How does a small helical protein grip a patch of leucine, valine, proline and tryptophan that is edged by both acidic and basic side chains? It has to cover the nonpolar surface while offering suitable partners to any charges it shields from water. Here the target is a bacterial antibiotic biosynthesis monooxygenase, and the design is an 88-residue minibinder.

Target sequence: MYVVLAEFLVGAEHTVEFQARVVENAQKSKGHEPGCHQFDVAVAPGEPGRILLYELYDDRAAFDAHLKSPHFLAFDAVVKPWIVEKKVRTFQLVEPAGPQPET

Starting binder: SLLIKLKLILFKKKYPKAAEVIEELAEEAEEKYGDSPNILDKLLDMQEEKFFDGLEEYGFKSSEAAAEMIGEFYHIGEEELKELKANQ

Modelled complex:
Amino acid sequence: MYVVLAEFLVGAEHTVEFQARVVENAQKSKGHEPGCHQFDVAVAPGEPGRILLYELYDDRAAFDAHLKSPHFLAFDAVVKPWIVEKKVRTFQLVEPAGPQPET
Amino acid sequence: SLLIKLKLILFKKKYPKAAEVIEELAEEAEEKYGDSPNILDKLLDMQEEKFFDGLEEYGFKSSEAAAEMIGEFYHIGEEELKELKANQ
Repeated sequence: MYVVLAEFLVGAEHTVEFQARVVENAQKSKGHEPGCHQFDVAVAPGEPGRILLYELYDDRAAFDAHLKSPHFLAFDAVVKPWIVEKKVRTFQLVEPAGPQPET
Repeated sequence: SLLIKLKLILFKKKYPKAAEVIEELAEEAEEKYGDSPNILDKLLDMQEEKFFDGLEEYGFKSSEAAAEMIGEFYHIGEEELKELKANQ
């Protein structure tokens, strides 16, 4: 599975509305994208403008589909003026030894 | 919705064709949702559905161009709204 971590620093006067917009985008991603399995929105304690997104997709193509989705594109266009800093990092999920058929 | 009317007046100067479509959507939203505090969010959803399904019909070269227009509509008149809230 394909992991995306997105970190945002948001202007102080926009934090409440940014959180509302990104939560809505998270809900639409999980509801409308069959390849999106997780989309968590976290805020740093005591820092309402510091946001972490944990996103989990089937693969890179599922993430590319997310980036082309109407809900992401509209979200991005709305929140972009409020963002002071954005970092996106991508990872391949290392599958833990899950329930193995032999065990 | 006084805010949506302000946005449309300003927006027509930049995007006269899209403004006509948004005005129709705004009338639908007002009928369905009335004075709902989230009517702008409902109108945003309606624009997503309308413009992304008909990019060429509405003159957009790409999904990114349509999204940029939607973001501009969302933000137009923001300074006026900010001043109104500051006077409460």

All structures and binding effects here are computed, and none has been tested by experiment.

At the start, binder helix 3 forms salt bridges with target R21 and K28, while helix 4 lies against target V78, P81 and W82. Each mutant is built from, and compared with, the parent, meaning the best design so far.

What happens with the binder substitutions E48R and F52V? The mutant underperforms badly in silico, and no reliable complex emerges. In the parent, E48 pairs with target K28, and F52 rests on target P70 and L73. Arginine could repel the lysine and valine could leave a gap, but their effects cannot be separated.

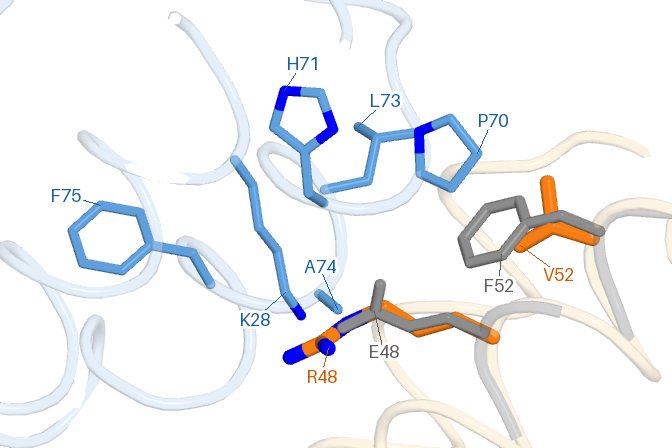
E48R and F52V are overlaid on the parent's pose near target K28, P70 and L73, with old side chains gray, new ones orange and target residues blue. Only one of the repeated predictions is pictured each time, with dashes for its possible hydrogen bonds; the discussion ignores those that don't recur across predictions.

How do A67Q and H75E fare? This mutant is much less likely to bind, by the model, and cannot be placed with confidence. The parent's A67 touches target L73, while H75 hydrogen-bonds to the backbone of target V78 and lies against P81 and W82. A larger amide and a negative charge may suit these largely nonpolar surroundings poorly.

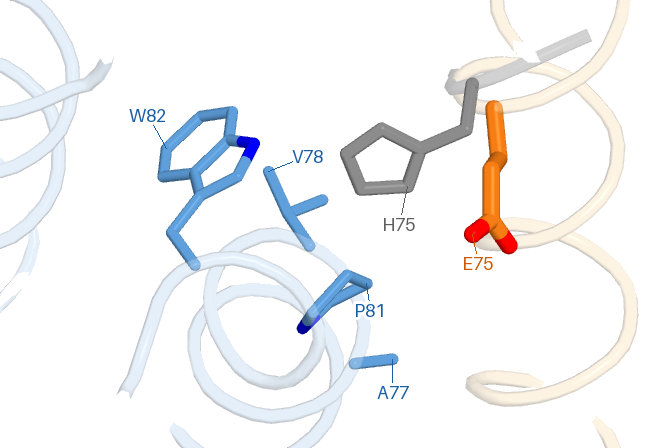
H75E is overlaid on the parent's pose beside target V78, P81 and W82.

What about D45R with A67W? The result is a far poorer predicted binder, with an uncertain placement. Binder D45 sits near target E24, a like charge, but pairs with target K28. Arginine would reverse both relationships, and tryptophan may be too bulky where alanine meets target L73.

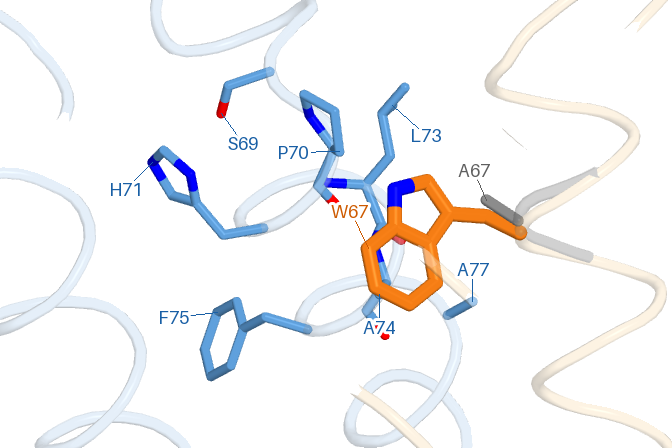
A67W is shown in the parent's pose near target P70, L73 and A77.

What do Y74I and E78Y do together? They make binding far less likely, by the model, leaving no dependable structure. Binder Y74 hydrogen-bonds to target E17 and covers target V78 and W82, whereas binder E78 only grazes target H14 and W82. Losing the ring and hydroxyl at 74 is a plausible cause, though the pair does not isolate it.

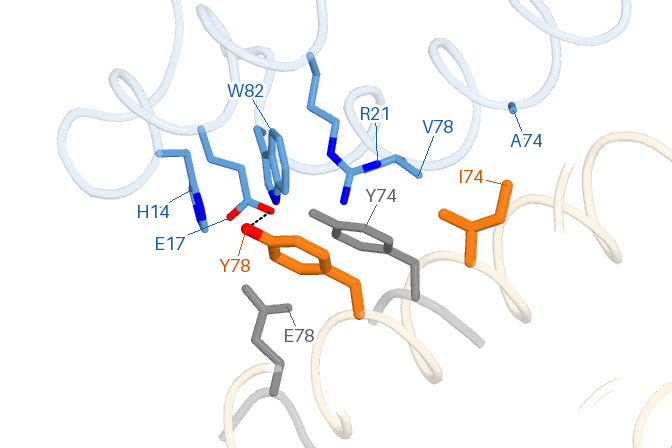
Y74I and E78Y appear with target H14, E17, V78 and W82.

How does the design respond to D41S and E48V? It outperforms the parent in silico, and both substitutions carry forward. Binder position 41 trades a salt bridge with target R21 for a hydrogen bond to target E24. Position 48 gives up its pairing with target K28 and its contact with A74 to sit against target P70. Exposed salt bridges often contribute little because water competes for the charges, which may explain the gain, although either substitution could be responsible.

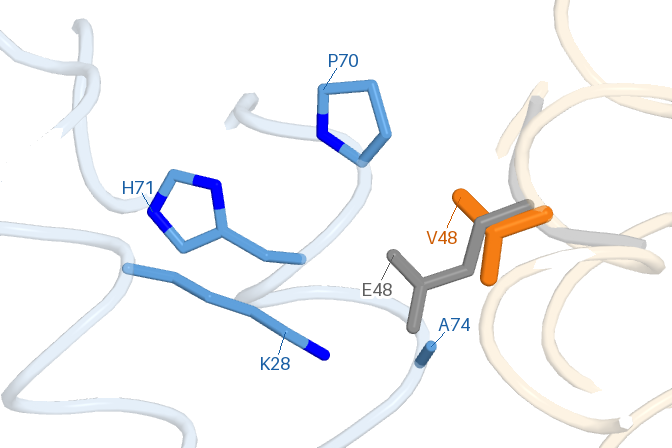
E48V appears with target K28, P70 and A74.

What follows from Y74F and H75Q? The mutant is a much poorer predicted binder and finds no convincing position on the target. Phenylalanine lacks the hydroxyl with which the parent's Y74 now bonds to target E17 and R21. Glutamine can still donate hydrogen bonds but lacks the ring that lies on target P81 and W82. Either change might matter.

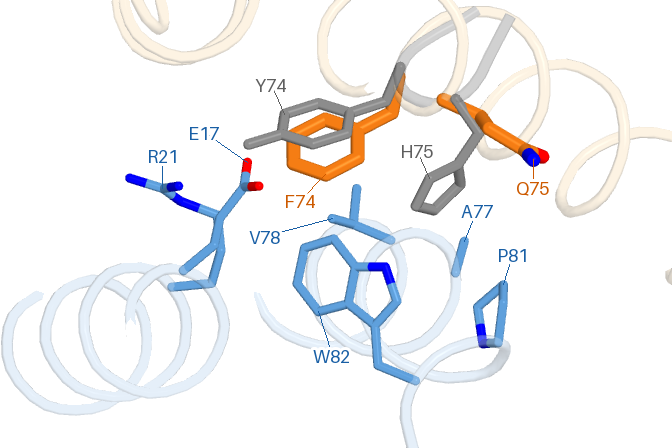
Y74F and H75Q are overlaid on the parent's pose near target E17, R21, P81 and W82.

And D45K, E68V and G71A? Together they underperform by a wide margin in silico, with no trustworthy complex. Lysine would put a positive charge beside target K28, the former partner of D45. Binder E68 and G71 only brush target A77, with G71 also near target V78, though even an added methyl might crowd such a spot.

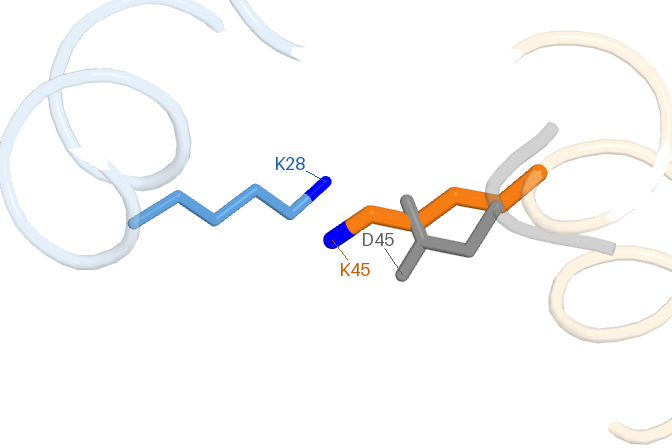
D45K is shown in the parent's pose with target K28.

How does D45F with F52A compare? Binding is far less likely, by the model, and the arrangement is unresolved. Phenylalanine cannot replace the salt bridge to target K28, and alanine probably leaves much of target P70 and L73 uncovered. A ring at 45 apparently does not compensate.

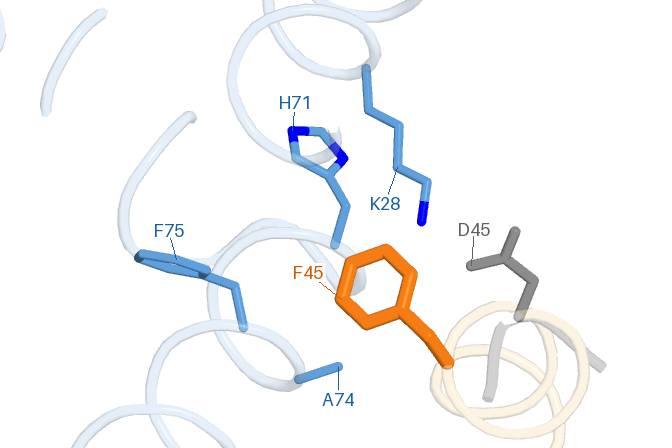
D45F is overlaid on the parent's pose near target K28, H71 and A74.

What comes of S41Y, F52M and A67V? This is a far poorer predicted binder. Y41 exchanges serine's hydrogen bond for packing against target R21, E24 and V78. M52 keeps target L73 but loses P70, and V67 reaches target A77 as well as L73. Binder L44 and V48 also gain contact with target A74. The added packing may fail to repay the lost hydrogen bond and aromatic ring.

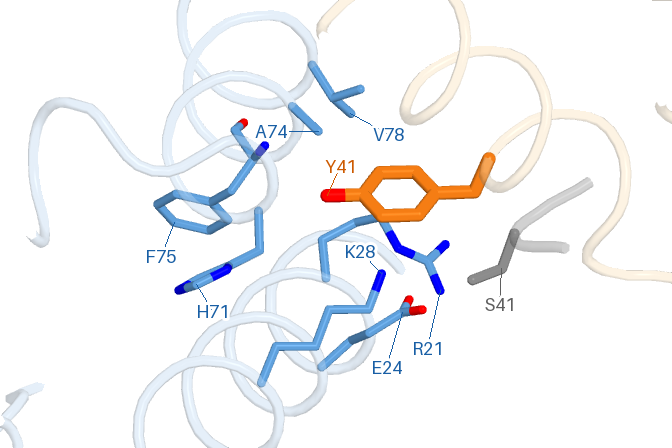
S41Y appears with target R21, E24 and V78.

What if S41P, L44V and Y74K are combined? The mutant falls far below the parent in silico and has no credible binding geometry. Proline removes the hydroxyl that bonds to target E24 and may disturb helix 3, while valine shortens the reach toward target V78. Lysine could pair with target E17, but offers no ring to target W82.

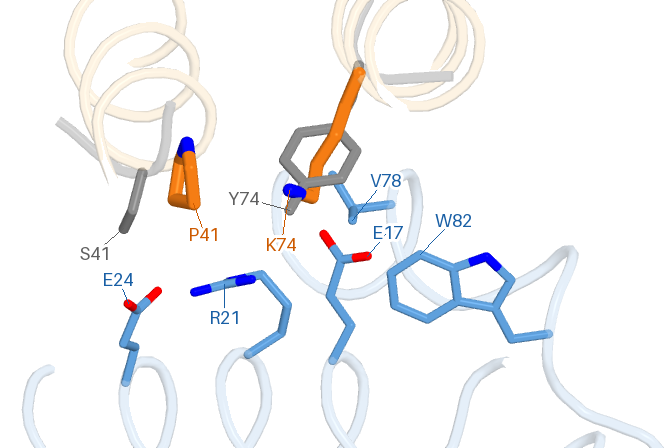
Y74K and S41P are shown in the parent's pose near target E17, R21, E24 and W82.

Where do G71A and Y74F leave the design? It is much less likely to bind, by the model, with no reliable placement. Chemically, it only gains a methyl near target A77 and V78 and loses the hydroxyl that bonds to target E17 and R21. This second setback involving Y74F suggests that the hydroxyl matters, although crowding at 71 remains possible.

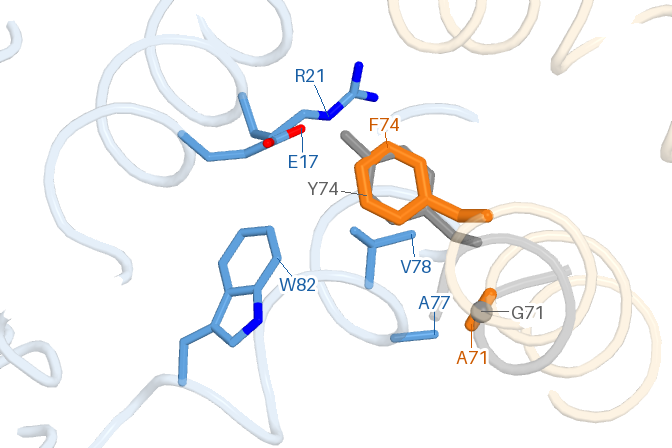
Y74F and G71A appear with target E17, R21, A77 and V78.

What is the effect of S41L and F52V? The pair underperforms heavily in silico. L41 leans on target R21 in place of serine's bond to target E24, and V52 retains target L73 but no longer reaches P70. Binder Y74 also stops packing against target E17. A small polar residue at 41, a ring at 52, or both seem to be preferred.

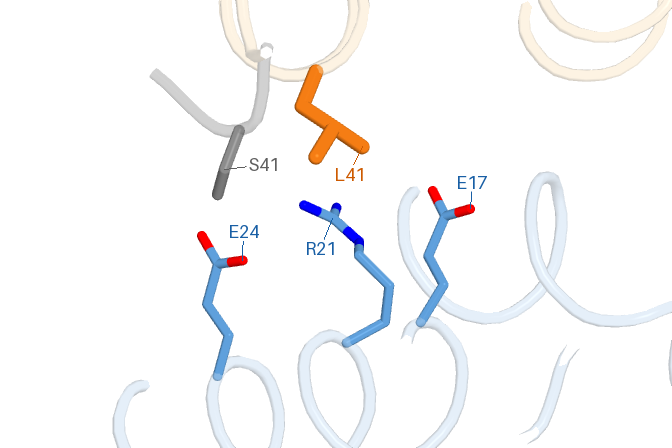
S41L appears with target E17, R21 and E24.

What about H75Q with E78R? This mutant is a better predicted binder and becomes the parent. Q75 keeps the hydrogen bond to the backbone of target V78 and the contact with P81, and trades histidine's packing on target V78 and W82 for a hydrogen bond to W82. Where E78 has no lasting contact, R78 hydrogen-bonds to target H14, pairs with E17 and lies along E17 and W82. Glutamine is thus acceptable here, which points further suspicion at Y74F in their earlier pairing.

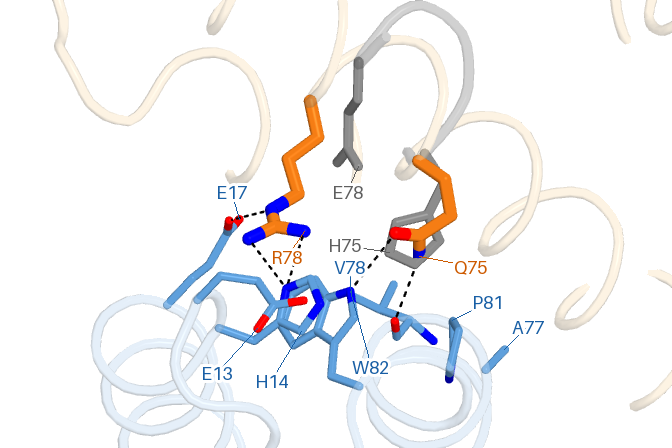
H75Q and E78R appear with target H14, E17, V78, P81 and W82.

How do D45E, F52I and Y74Q fare? By the model, binding becomes far less likely, and no clear complex forms. Glutamate keeps the charge facing target K28 but changes its reach. The other substitutions strip aromatic rings from target P70 and L73 and from target V78 and W82, which is probably the greater cost.

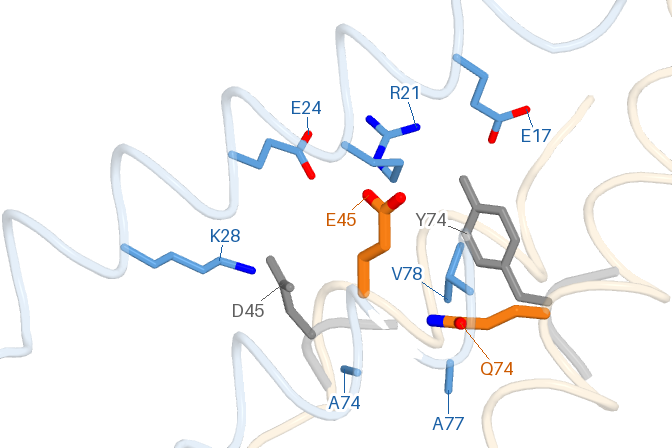
Y74Q and D45E are overlaid on the parent's pose near target E17, R21, K28 and V78.

What do I4V and F73L change? They give a much poorer predicted binder. Neither position holds a steady target contact before or after, yet the binder shifts. S41 loses target E24, L44 loses target V78, and D45 switches from target K28 to R21. Meanwhile binder E49 picks up target K28, and V48 meets target A74. Direct contacts at the substituted positions explain nothing, but the smaller side chains may alter the binder's own packing.

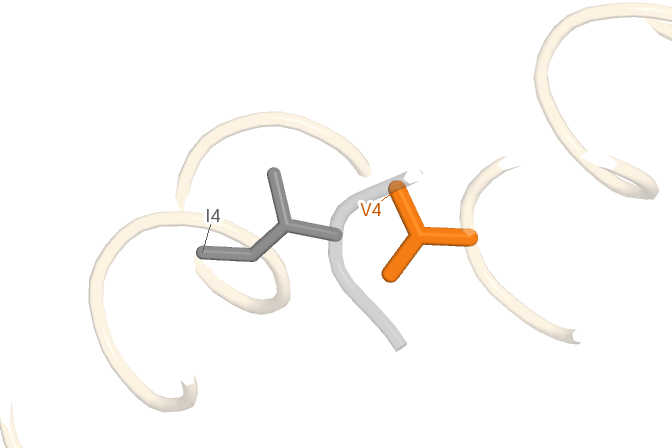
I4V is shown with no target residue close enough to draw.

And D45E, Y74F and R78K? The mutant strongly underperforms in silico, and its position on the target is uncertain. Every charge is preserved, but F74 cannot hydrogen-bond to target E17 and R21, and lysine lacks the flat guanidinium of R78, whose side chain engages target H14, E17 and W82. Glutamate may also fit target K28 differently.

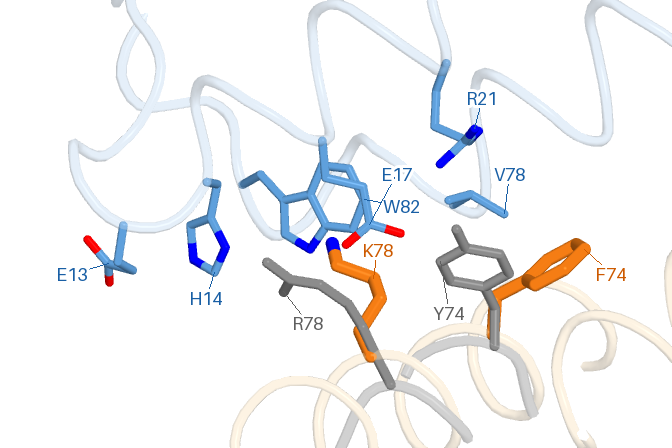
Y74F and R78K are shown in the parent's pose near target H14, E17, R21 and W82.

What happens with D53E, S63A and R78Y? The mutant is more likely to bind, by the model, and all three substitutions are kept. Y78 gives up the salt bridge to target E17, but retains the hydrogen bond to target H14 and packs against H14 as well as E17 and W82. Binder Q75 gains packing on target W82, while D45 comes near the like-charged target E24. Binder position 53 still has no steady contact and 63 still only skims target L73, so tyrosine is the likeliest contributor, though it is not tested alone.

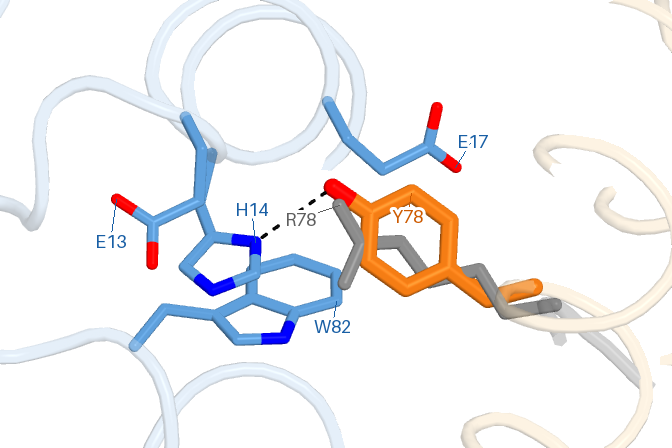
R78Y appears with target H14, E17 and W82.

How do V48F and E64I compare? They yield a far poorer predicted binder with no dependable complex. Phenylalanine may be too large for the place where valine meets target P70. Binder E64 has only a glancing contact with target L73, so its part is unclear.

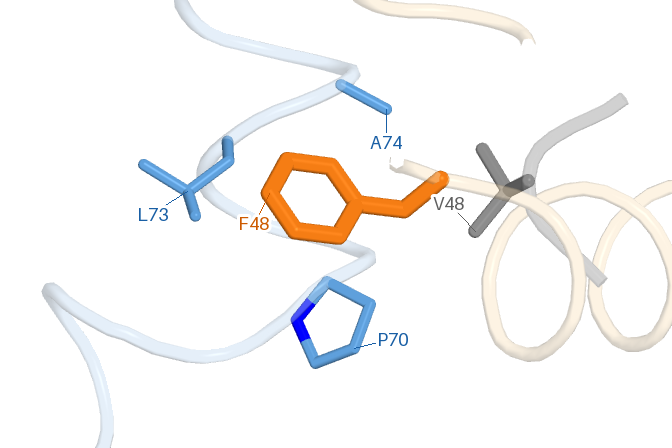
V48F is overlaid on the parent's pose near target P70, L73 and A74.

Which design comes out best? The one carrying D41S, E48V, D53E, S63A, H75Q and E78Y far outperforms the starting design in silico, and its interface is modeled with confidence.

Final binder: SLLIKLKLILFKKKYPKAAEVIEELAEEAEEKYGDSPNILSKLLDMQVEKFFEGLEEYGFKSAEAAAEMIGEFYQIGYEELKELKANQ

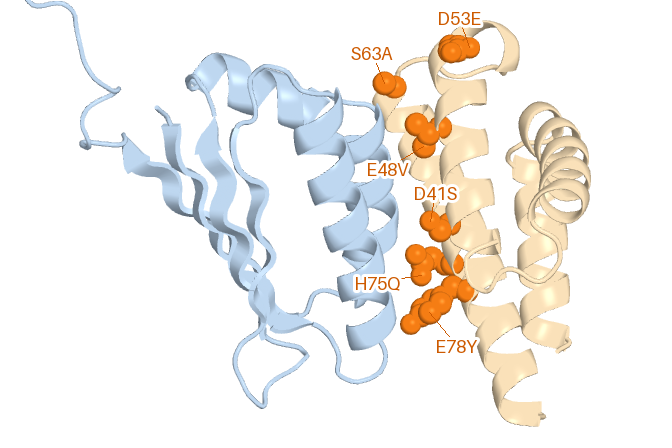
The final complex shows the target in pale blue and the binder in pale orange, with side chains that differ from the start as orange spheres.

What, then, does this target want from a binder? On binder helix 4, the predictions favor side chains that both pack and hydrogen-bond. Y74 covers target V78 and W82 while bonding to E17 and R21, Q75 bonds to target W82 and the V78 backbone, and Y78 engages target H14, E17 and W82. On helix 3 they favor a small polar S41 beside target R21 and E24, and an acidic D45 opposite target K28. Nonpolar coverage comes from L44 on target V78, a compact V48 on target P70, an aromatic F52 across target P70 and L73, and a small A67 on target L73.

The predictions argue against replacing binder Y74 or F52, placing a positive charge at 45, putting bulky side chains at 41, 48, 67 or 71, and trimming I4 and F73 together. Because every mutant combines substitutions, each of these preferences is an inference from the overall pattern.